The target is a DUF2441 domain-containing protein from Burkholderiaceae.

Target sequence: MARYFHVDRRARFVAGQAVELSRPDLAAVPDLAQHFNGLFPAGVSAHGMQYLNLDVKAGNGEPATELIWEYVRRAHFPDRPSRFTATCAWRDLDEARAWRSRAGMPNAKIWTLGAAEGFIANMSLLHVGTSTLRASQFAHAYWAGEQGPELDGMPPPCWEVLLCGPITVGDEV

Starting nanobody, with both chains numbered sequentially: QVQLQESGGGLVQPGGSLRLSCAASGSDIRNFEVGWYRQPPGKQREWVATIVGGIFKDYADSVKGRFAISRDNAKNTVYLQMNDLKPEDTAVYYCNADQRFGDSWGQGTQVTVSS

The predicted pose of the binder on its target:
């Protein structure tokens, strides 16, 4: 078991808690429920709950980007953990604090998490506005665990960790 | 940037009801995960309810069956209907609109449940 740092943007964690997958209540929309169960039979993380239910065009297209990444993963990197079922974390407290600041969540608590070794990937690739062909290339680089192409205007890499399997919430830091 | 304005708080007797409103401006409320949080006197802020996409709703165990979150897209407003209010529901209630690169908080509205 390794130790990671998680920014609790939803203010829901307590020490000693197991992190669980969940399912949206889609009883009123059974065709959508069937589709969800086909995609995520074991449920989704809090991240998955947010991004599957947002308008696909919300923000700067972030929900659409998350779907592109997932379908690239399914097609070419099926052994990688899905962003829709994983908990995002950081290996380093300073990186978690930096991300908390960039994300505009200065009051969010940071928790330690205990989990098996996770998948490390460059989160900056999801945030670069670009052509659909280039976005597909970035998704491949992300799932390969690579920094991505060196292009003018690329942000610095941001190495997140995708955690799946048993996750235990440790102490607040 | 989205700006949030809560309203609808007040003084109510135990067993009573209130409806809180979170009116959004500057951006479409559909773009956000919207949550209600509360801060009881002398305690840390705690999560109450969340709505995403108009169909996903979730509640803290302490309020399930008594509180209902909803959204009116035409009015760009999220509501918290609070029924069967108890003294432990006394708090400042805040709404939060969350995206990947930022969240916004309203100023809060006081709810006091007292005989």
């Amino acid at each position: 078991m390794a130790r990671y740092f998680h920014v609790d943007r939803r203010a829901r964690f307590v020490a000693g808690q197991a992190v669980e997958l969940s399912r949206p209540d889609l009883a009123a929309v059974p065709d959508l429920a069937q589709h969800f169960n086909g995609l995520f039979p074991a449920g989704v993380s809090a991240h998955g709950m947010q991004y599957l239910n947002l308008d696909v065009k919300a923000g700067n297209g972030e929900p659409a980007t998350e779907l592109i990444w997932e379908y690239v993963r399914r097609a070419h990197f099926p052994d990688r953990p899905s962003r829709f079922t994983a908990t995002c974390a950081w290996r380093d407290l300073d990186e978690a604090r930096a991300w908390r600041s960039r994300a505009g969540m200065p009051n969010a608590k940071i928790w330690t998490l205990g989990a098996a070794e996770g998948f490390i990937a460059n989160m900056s690739l999801l945030h670069v506005g670009t052509s659909t062909l280039r976005a597909s290339q970035f998704a491949h680089a992300y799932w390969a665990g690579e920094q991505g192409p060196e292009l003018d205007g690329m942000p610095p890499p941001c190495w997140e960790v995708l955690l799946c399997g048993p996750i235990t919430v440790g102490d607040e830091v | 940037q989205v700006q949030l304005q809560e309203s609808g708080g007040g003084l109510v007797q135990p067993g009573g009801s209130l409806r809180l409103s979170c009116a959004a401006s500057g951006s479409d409320i559909r773009n956000f995960e919207v949550g209600w949080y509360r801060q009881p006197p002398g305690k840390q802020r705690e999560w109450v309810a969340t709505i995403v996409g108009g169909i996903f709703k979730d509640y803290a165990d302490s309020v399930k069956g008594r509180f209902a979150i909803s959204r009116d897209n035409a009015k760009n407003t999220v509501y918290l209907q609070m029924n069967d209010l108890k003294p432990e529901d006394t708090a400042v209630y805040y709404c939060n609109a969350d995206q990947r690169f930022g969240d916004s908080w309203g100023q809060g509205t006081q709810v006091t449940v007292s005989s």

All structures and binding outcomes here are computed, and none has been measured.

## Position 102

In CDR3, binder Gly102 forms a backbone hydrogen bond with target Ala103. What does serine in place of Gly102 do?

Prediction: Binding is much stronger, and this variant becomes the parent. Serine only grazes target Arg9 and Ala103, but binder Phe101 now meets target Trp99, and binder Asp103 meets target Met105. Being less flexible than glycine, serine may steady the loop.

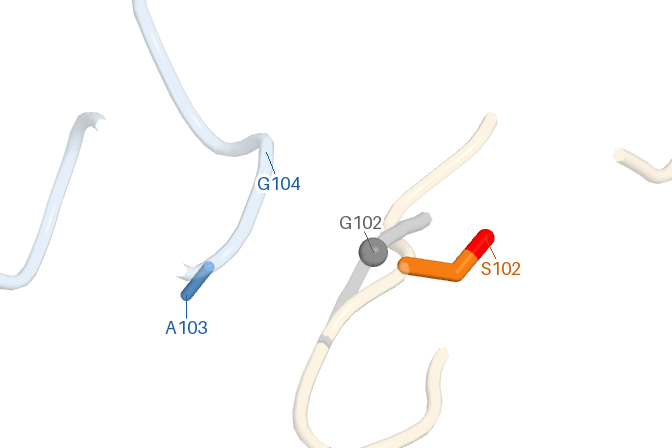
Serine (orange) in place of Gly102 (gray), with target Ala103 and Gly104 (blue). In every panel, a dashed line is a polar contact in that particular model; only those that persist from model to model count as bonds in the text.

## Positions 31 and 55

Binder Asn31, in CDR1, hydrogen-bonds to target Gly59's backbone, while Ile55, in CDR2, has no lasting contact. How do aspartate in place of Asn31 and tyrosine in place of Ile55 fare?

Prediction: Binding strengthens, and both edits are kept. Aspartate forms a salt bridge with target Lys57 and a hydrogen bond with Asn60. Tyrosine covers the target's hydrophobic Leu26, Val29 and Leu32. Either edit could explain the gain.

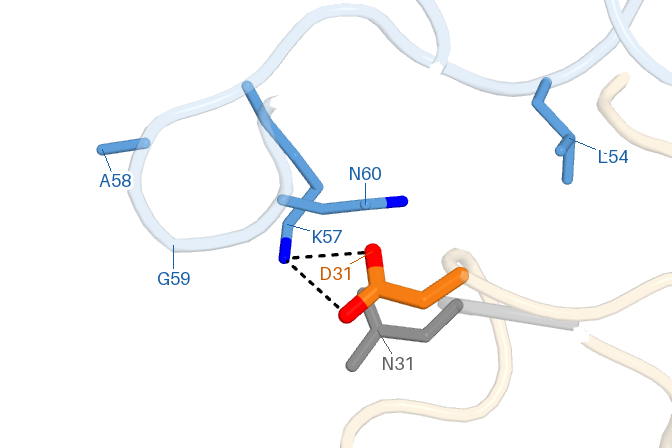
Aspartate in place of Asn31, with target Lys57, Gly59 and Asn60.

## Positions 53 and 103

Binder Gly53 brushes target Asn53, and binder Asp103 rests on target Met105. What follows from alanine in place of Gly53 and glutamate in place of Asp103?

Prediction: Binding is much weaker, with no reliable placement of the nanobody, so the parent stays. CDR2 may need glycine's backbone freedom, though the glutamate could also be responsible.

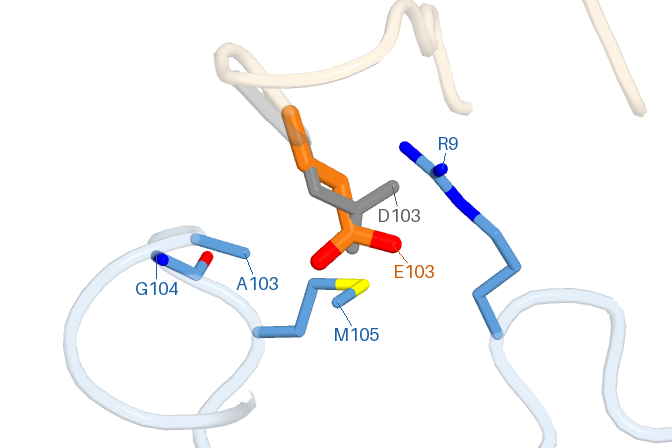
Glutamate in place of Asp103, with target Arg9, Ala103 and Met105.

## Position 31

Binder Asp31 contacts target Lys57 and Asn60. How does valine in place of Asp31 compare?

Prediction: Binding weakens, and aspartate stays. Valine touches target Ala58, and the salt bridges from binder Asp28 and Asp31 to target Lys57 disappear. A branched hydrophobic side chain may suit this polar loop poorly.

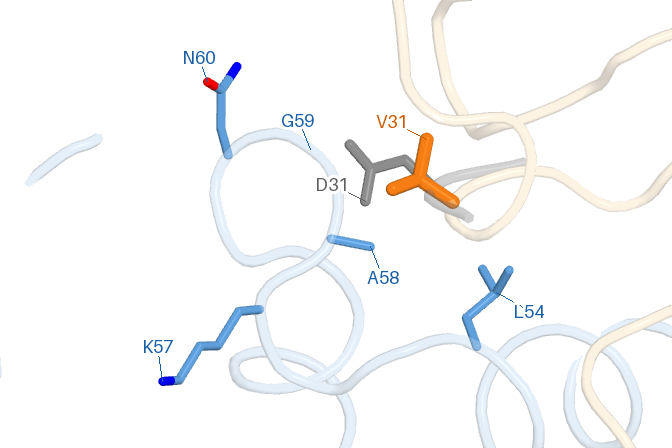
Valine in place of Asp31, with target Lys57, Ala58 and Asn60.

## Positions 52 and 58

Binder Val52 nestles against target Gln50, Asn53 and Leu54, while binder Asp58 pairs with target Arg12. What about asparagine in place of both Val52 and Asp58?

Prediction: Much weaker binding results, and neither edit is kept. The complex cannot be modelled with confidence. Losing hydrophobic packing, a salt bridge or both is a plausible cause.

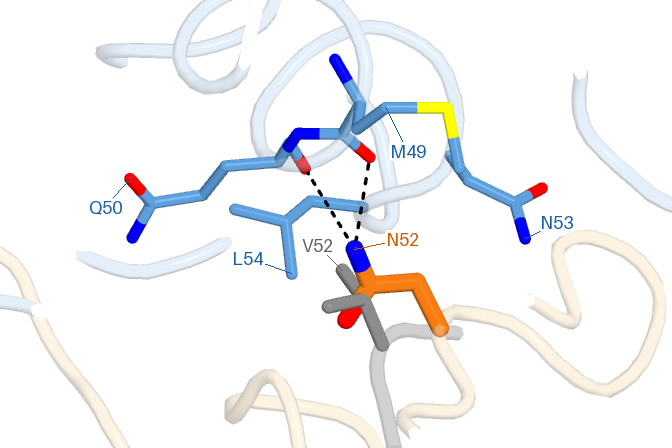
Asparagine in place of Val52, with target Gln50, Asn53 and Leu54.

## Positions 56 and 101

Binder Phe56 lies against target Met49 and Asn53, and binder Phe101 against target Trp99, Arg102 and His127. What happens with arginine in place of Phe56 and isoleucine in place of Phe101?

Prediction: Binding becomes much weaker, no dependable binding mode emerges, and the parent stands. One or both sites probably need an aromatic ring's broad face.

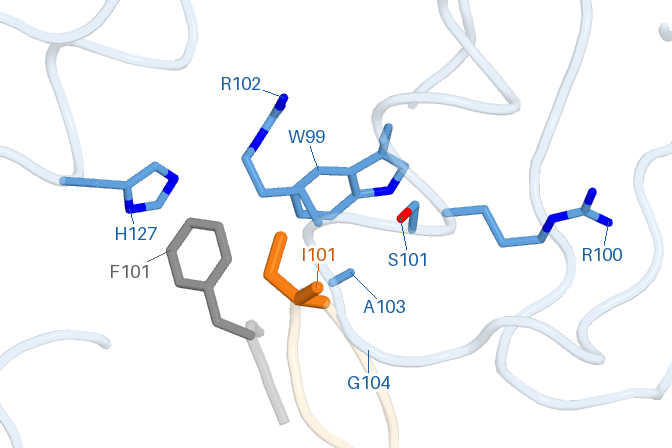
Isoleucine in place of Phe101, laid onto the parent's pose, with target Trp99, Arg102 and His127.

## Position 54

Binder Gly54 only skims target Asn53. What does tyrosine in place of Gly54 bring?

Prediction: Binding is about the same, so glycine remains. Tyrosine hydrogen-bonds to target Asp55 and, backbone to backbone, to Asn53. CDR1 loses its salt bridges to target Lys57, perhaps offsetting those gains.

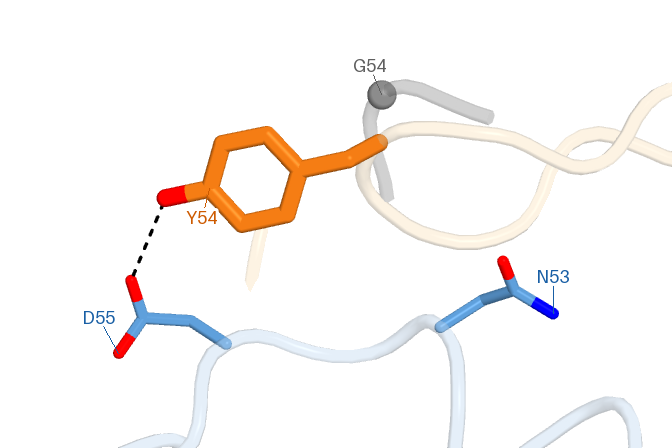
Tyrosine in place of Gly54, with target Asn53 and Asp55.

## Positions 56 and 98

Binder Phe56 touches target Met49 and Asn53. Binder Asp98, in CDR3, has a salt bridge to target Arg9 and a backbone hydrogen bond to Gln50. How do tyrosine in place of Phe56 and isoleucine in place of Asp98 perform?

Prediction: Binding is stronger, making this the parent. Tyrosine preserves the ring's contacts, while isoleucine lies against target Arg9 and retains the Gln50 bond. Binder Arg100 and Ser102 gain backbone hydrogen bonds to target Glu62 and Arg9, respectively. Packing against arginine's long stem may substitute for charge pairing, but neither edit is tested alone.

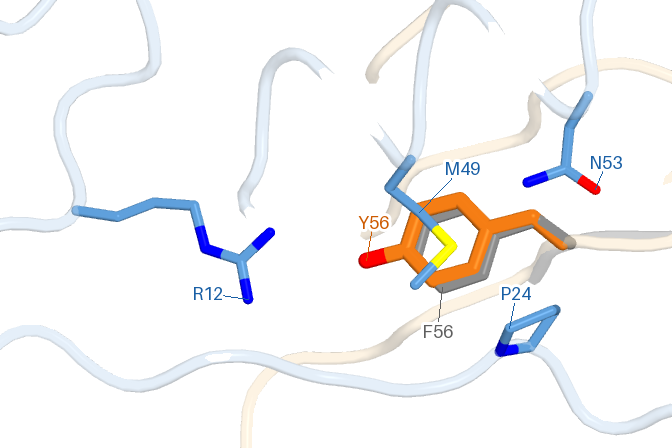
Tyrosine in place of Phe56, with target Pro24, Met49 and Asn53.

## Position 52

Binder Val52 contacts target Gln50, Asn53 and Leu54. What is the effect of phenylalanine in place of Val52?

Prediction: This edit makes binding much weaker and is dropped. The ring reaches target Met49 but leaves Leu54, and CDR1 loses contacts with target Asp55 and Lys57. The site seems too tight for so large a side chain.

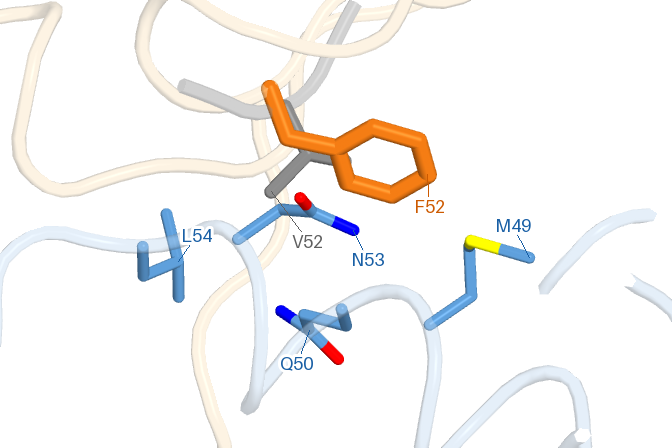
Phenylalanine in place of Val52, with target Met49, Gln50, Asn53 and Leu54.

## Position 31 again

Binder Asp31 pairs with target Lys57 and leans on Asn60. How does serine in place of Asp31 fare?

Prediction: Binding hardly changes, and the parent stays. Like valine, serine touches target Ala58 and CDR1 loses its Lys57 salt bridges. Those bridges therefore look dispensable, and valine's cost may reflect its shape or lack of polarity.

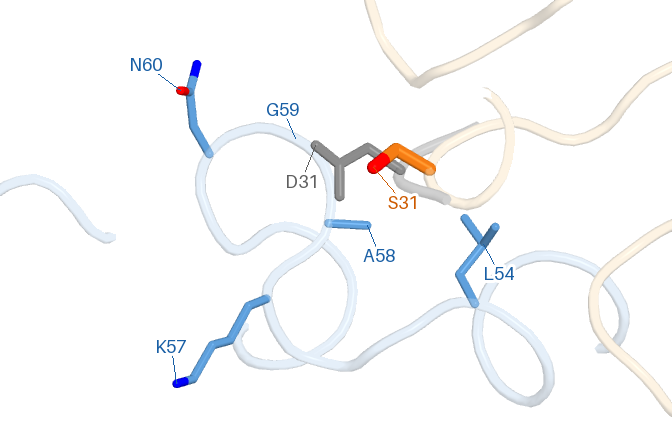
Serine in place of Asp31, with target Lys57, Ala58 and Asn60.

## Position 30

Binder Arg30 touches target Asp55 and sits near the similarly charged Lys57. What does tyrosine in place of Arg30 change?

Prediction: Binding holds about level, and arginine stays. Tyrosine just grazes target Leu54. Relief of repulsion may balance the lost contact, or neither may matter much.

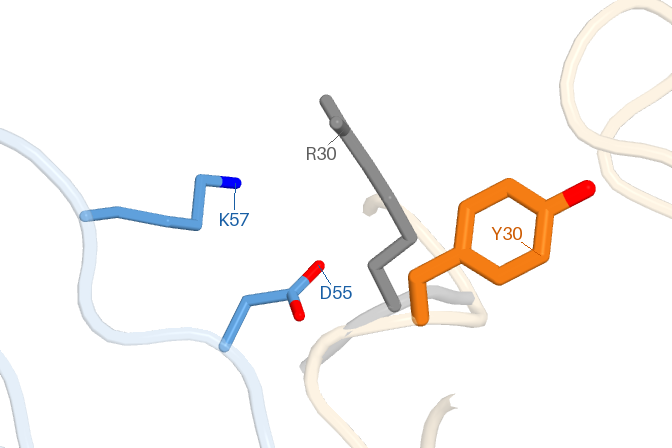
Tyrosine in place of Arg30, with target Asp55 and Lys57.

## Positions 53 and 55

Binder Gly53 brushes target Asn53, and binder Tyr55 covers target Leu26, Val29 and Leu32. What comes of glutamate in place of Gly53 and aspartate in place of Tyr55?

Prediction: Binding is much weaker, so both are discarded. Glutamate meets target Leu54, while aspartate finds no stable partner. Uncovering the hydrophobic patch is a likely cost, and replacing the glycine may add another.

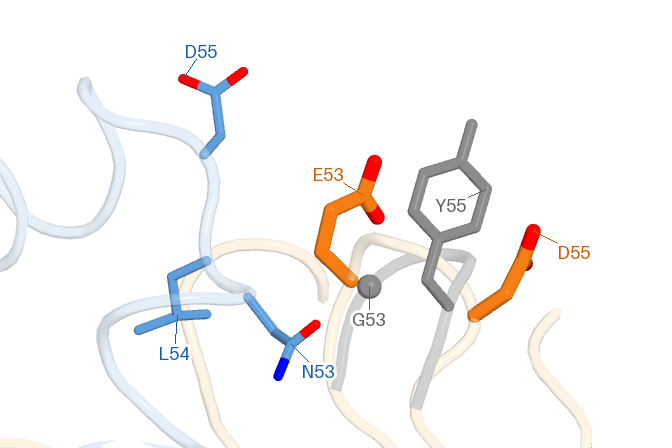
Glutamate in place of Gly53 and aspartate in place of Tyr55, with the parent laid onto the new pose beside target Asn53, Leu54 and Asp55.

## Positions 32 and 33

In CDR1, binder Phe32 skims target Leu54, while binder Glu33 pairs with target Arg10 and touches Gln50. What about leucine in place of Phe32 and arginine in place of Glu33?

Prediction: Weaker binding leaves the parent in place. Leucine's contact is equally faint. Arginine still touches target Gln50 but brings a positive charge beside Arg10, making repulsion the likelier explanation.

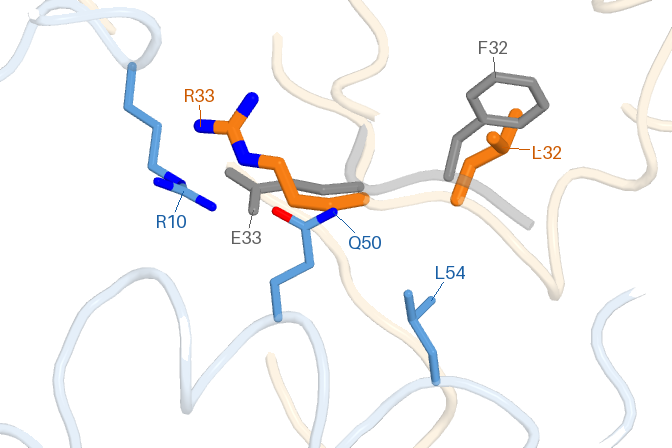
Leucine in place of Phe32 and arginine in place of Glu33, with target Arg10, Gln50 and Leu54.

## Positions 100 and 101

Binder Arg100 pairs with target Glu66, lies near Arg83, and makes backbone hydrogen bonds to Arg9 and Glu62. Binder Phe101 rests on target Trp99, Arg102 and Met123. How do asparagine in place of Arg100 and tyrosine in place of Phe101 compare?

Prediction: Binding weakens, and neither is kept. Asparagine preserves the backbone bonds but loses the salt bridge, and tyrosine only grazes the ring's former partners. Either loss could be responsible.

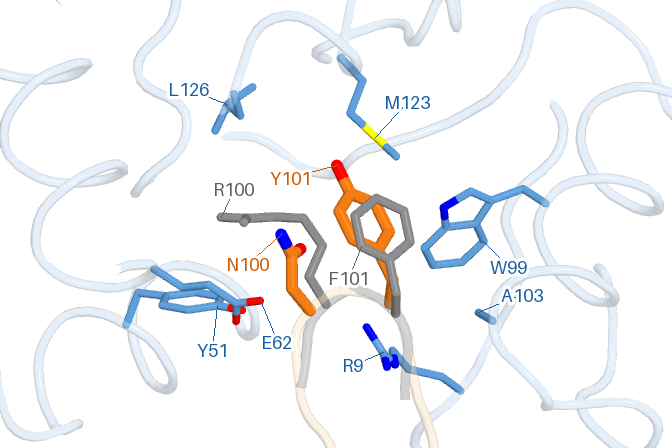
Asparagine in place of Arg100 and tyrosine in place of Phe101, with target Arg9, Glu62, Trp99 and Met123.

## Positions 31 and 54

Binder Asp31 contacts target Lys57 and Asn60, and binder Gly54 brushes target Asn53. What do tyrosine in place of Asp31 and serine in place of Gly54 do?

Prediction: Binding is essentially unchanged, so the parent stands. Tyrosine touches target Ala58, serine has no persistent contact, and the Lys57 salt bridges disappear. Both positions appear fairly tolerant.

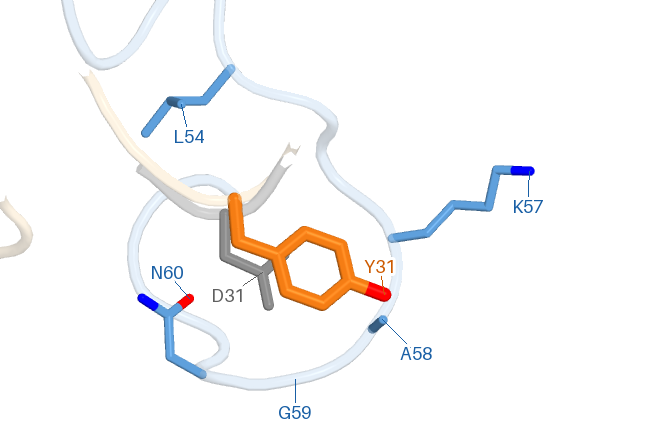
Tyrosine in place of Asp31, with target Lys57, Ala58 and Asn60.

## The final design

The best design carries Asp31, Tyr55, Tyr56, Ile98 and Ser102, and its predicted binding is much stronger than the starting nanobody's.

Final sequence: QVQLQESGGGLVQPGGSLRLSCAASGSDIRDFEVGWYRQPPGKQREWVATIVGGYYKDYADSVKGRFAISRDNAKNTVYLQMNDLKPEDTAVYYCNAIQRFSDSWGQGTQVTVSS

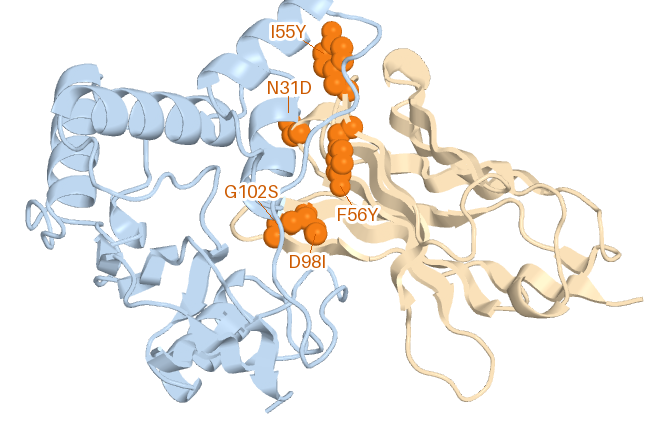
The final complex, with the target pale blue, the binder pale orange and the changed side chains as orange spheres.

In CDR2, the predictions favor compact valine at 52, glycine at 53, tyrosine at 55 over target Leu26, Val29 and Leu32, and an aromatic ring at 56 against target Met49. In CDR3, they favor isoleucine at 98 and serine at 102 beside target Arg9, with phenylalanine at 101 against target Trp99.

They also favor keeping binder Glu33, Asp58 and Arg100 opposite target Arg10, Arg12 and Glu66, respectively. Framework Tyr37, Gln44 and Trp47 contact the target too, but are untested.

Binder positions 30, 31 and 54 allow more variety. The clearest things to avoid are a bulky ring at 52 and valine at 31. Paired edits also caution against positive charge at 33 or 56 and acids at 53 or 55.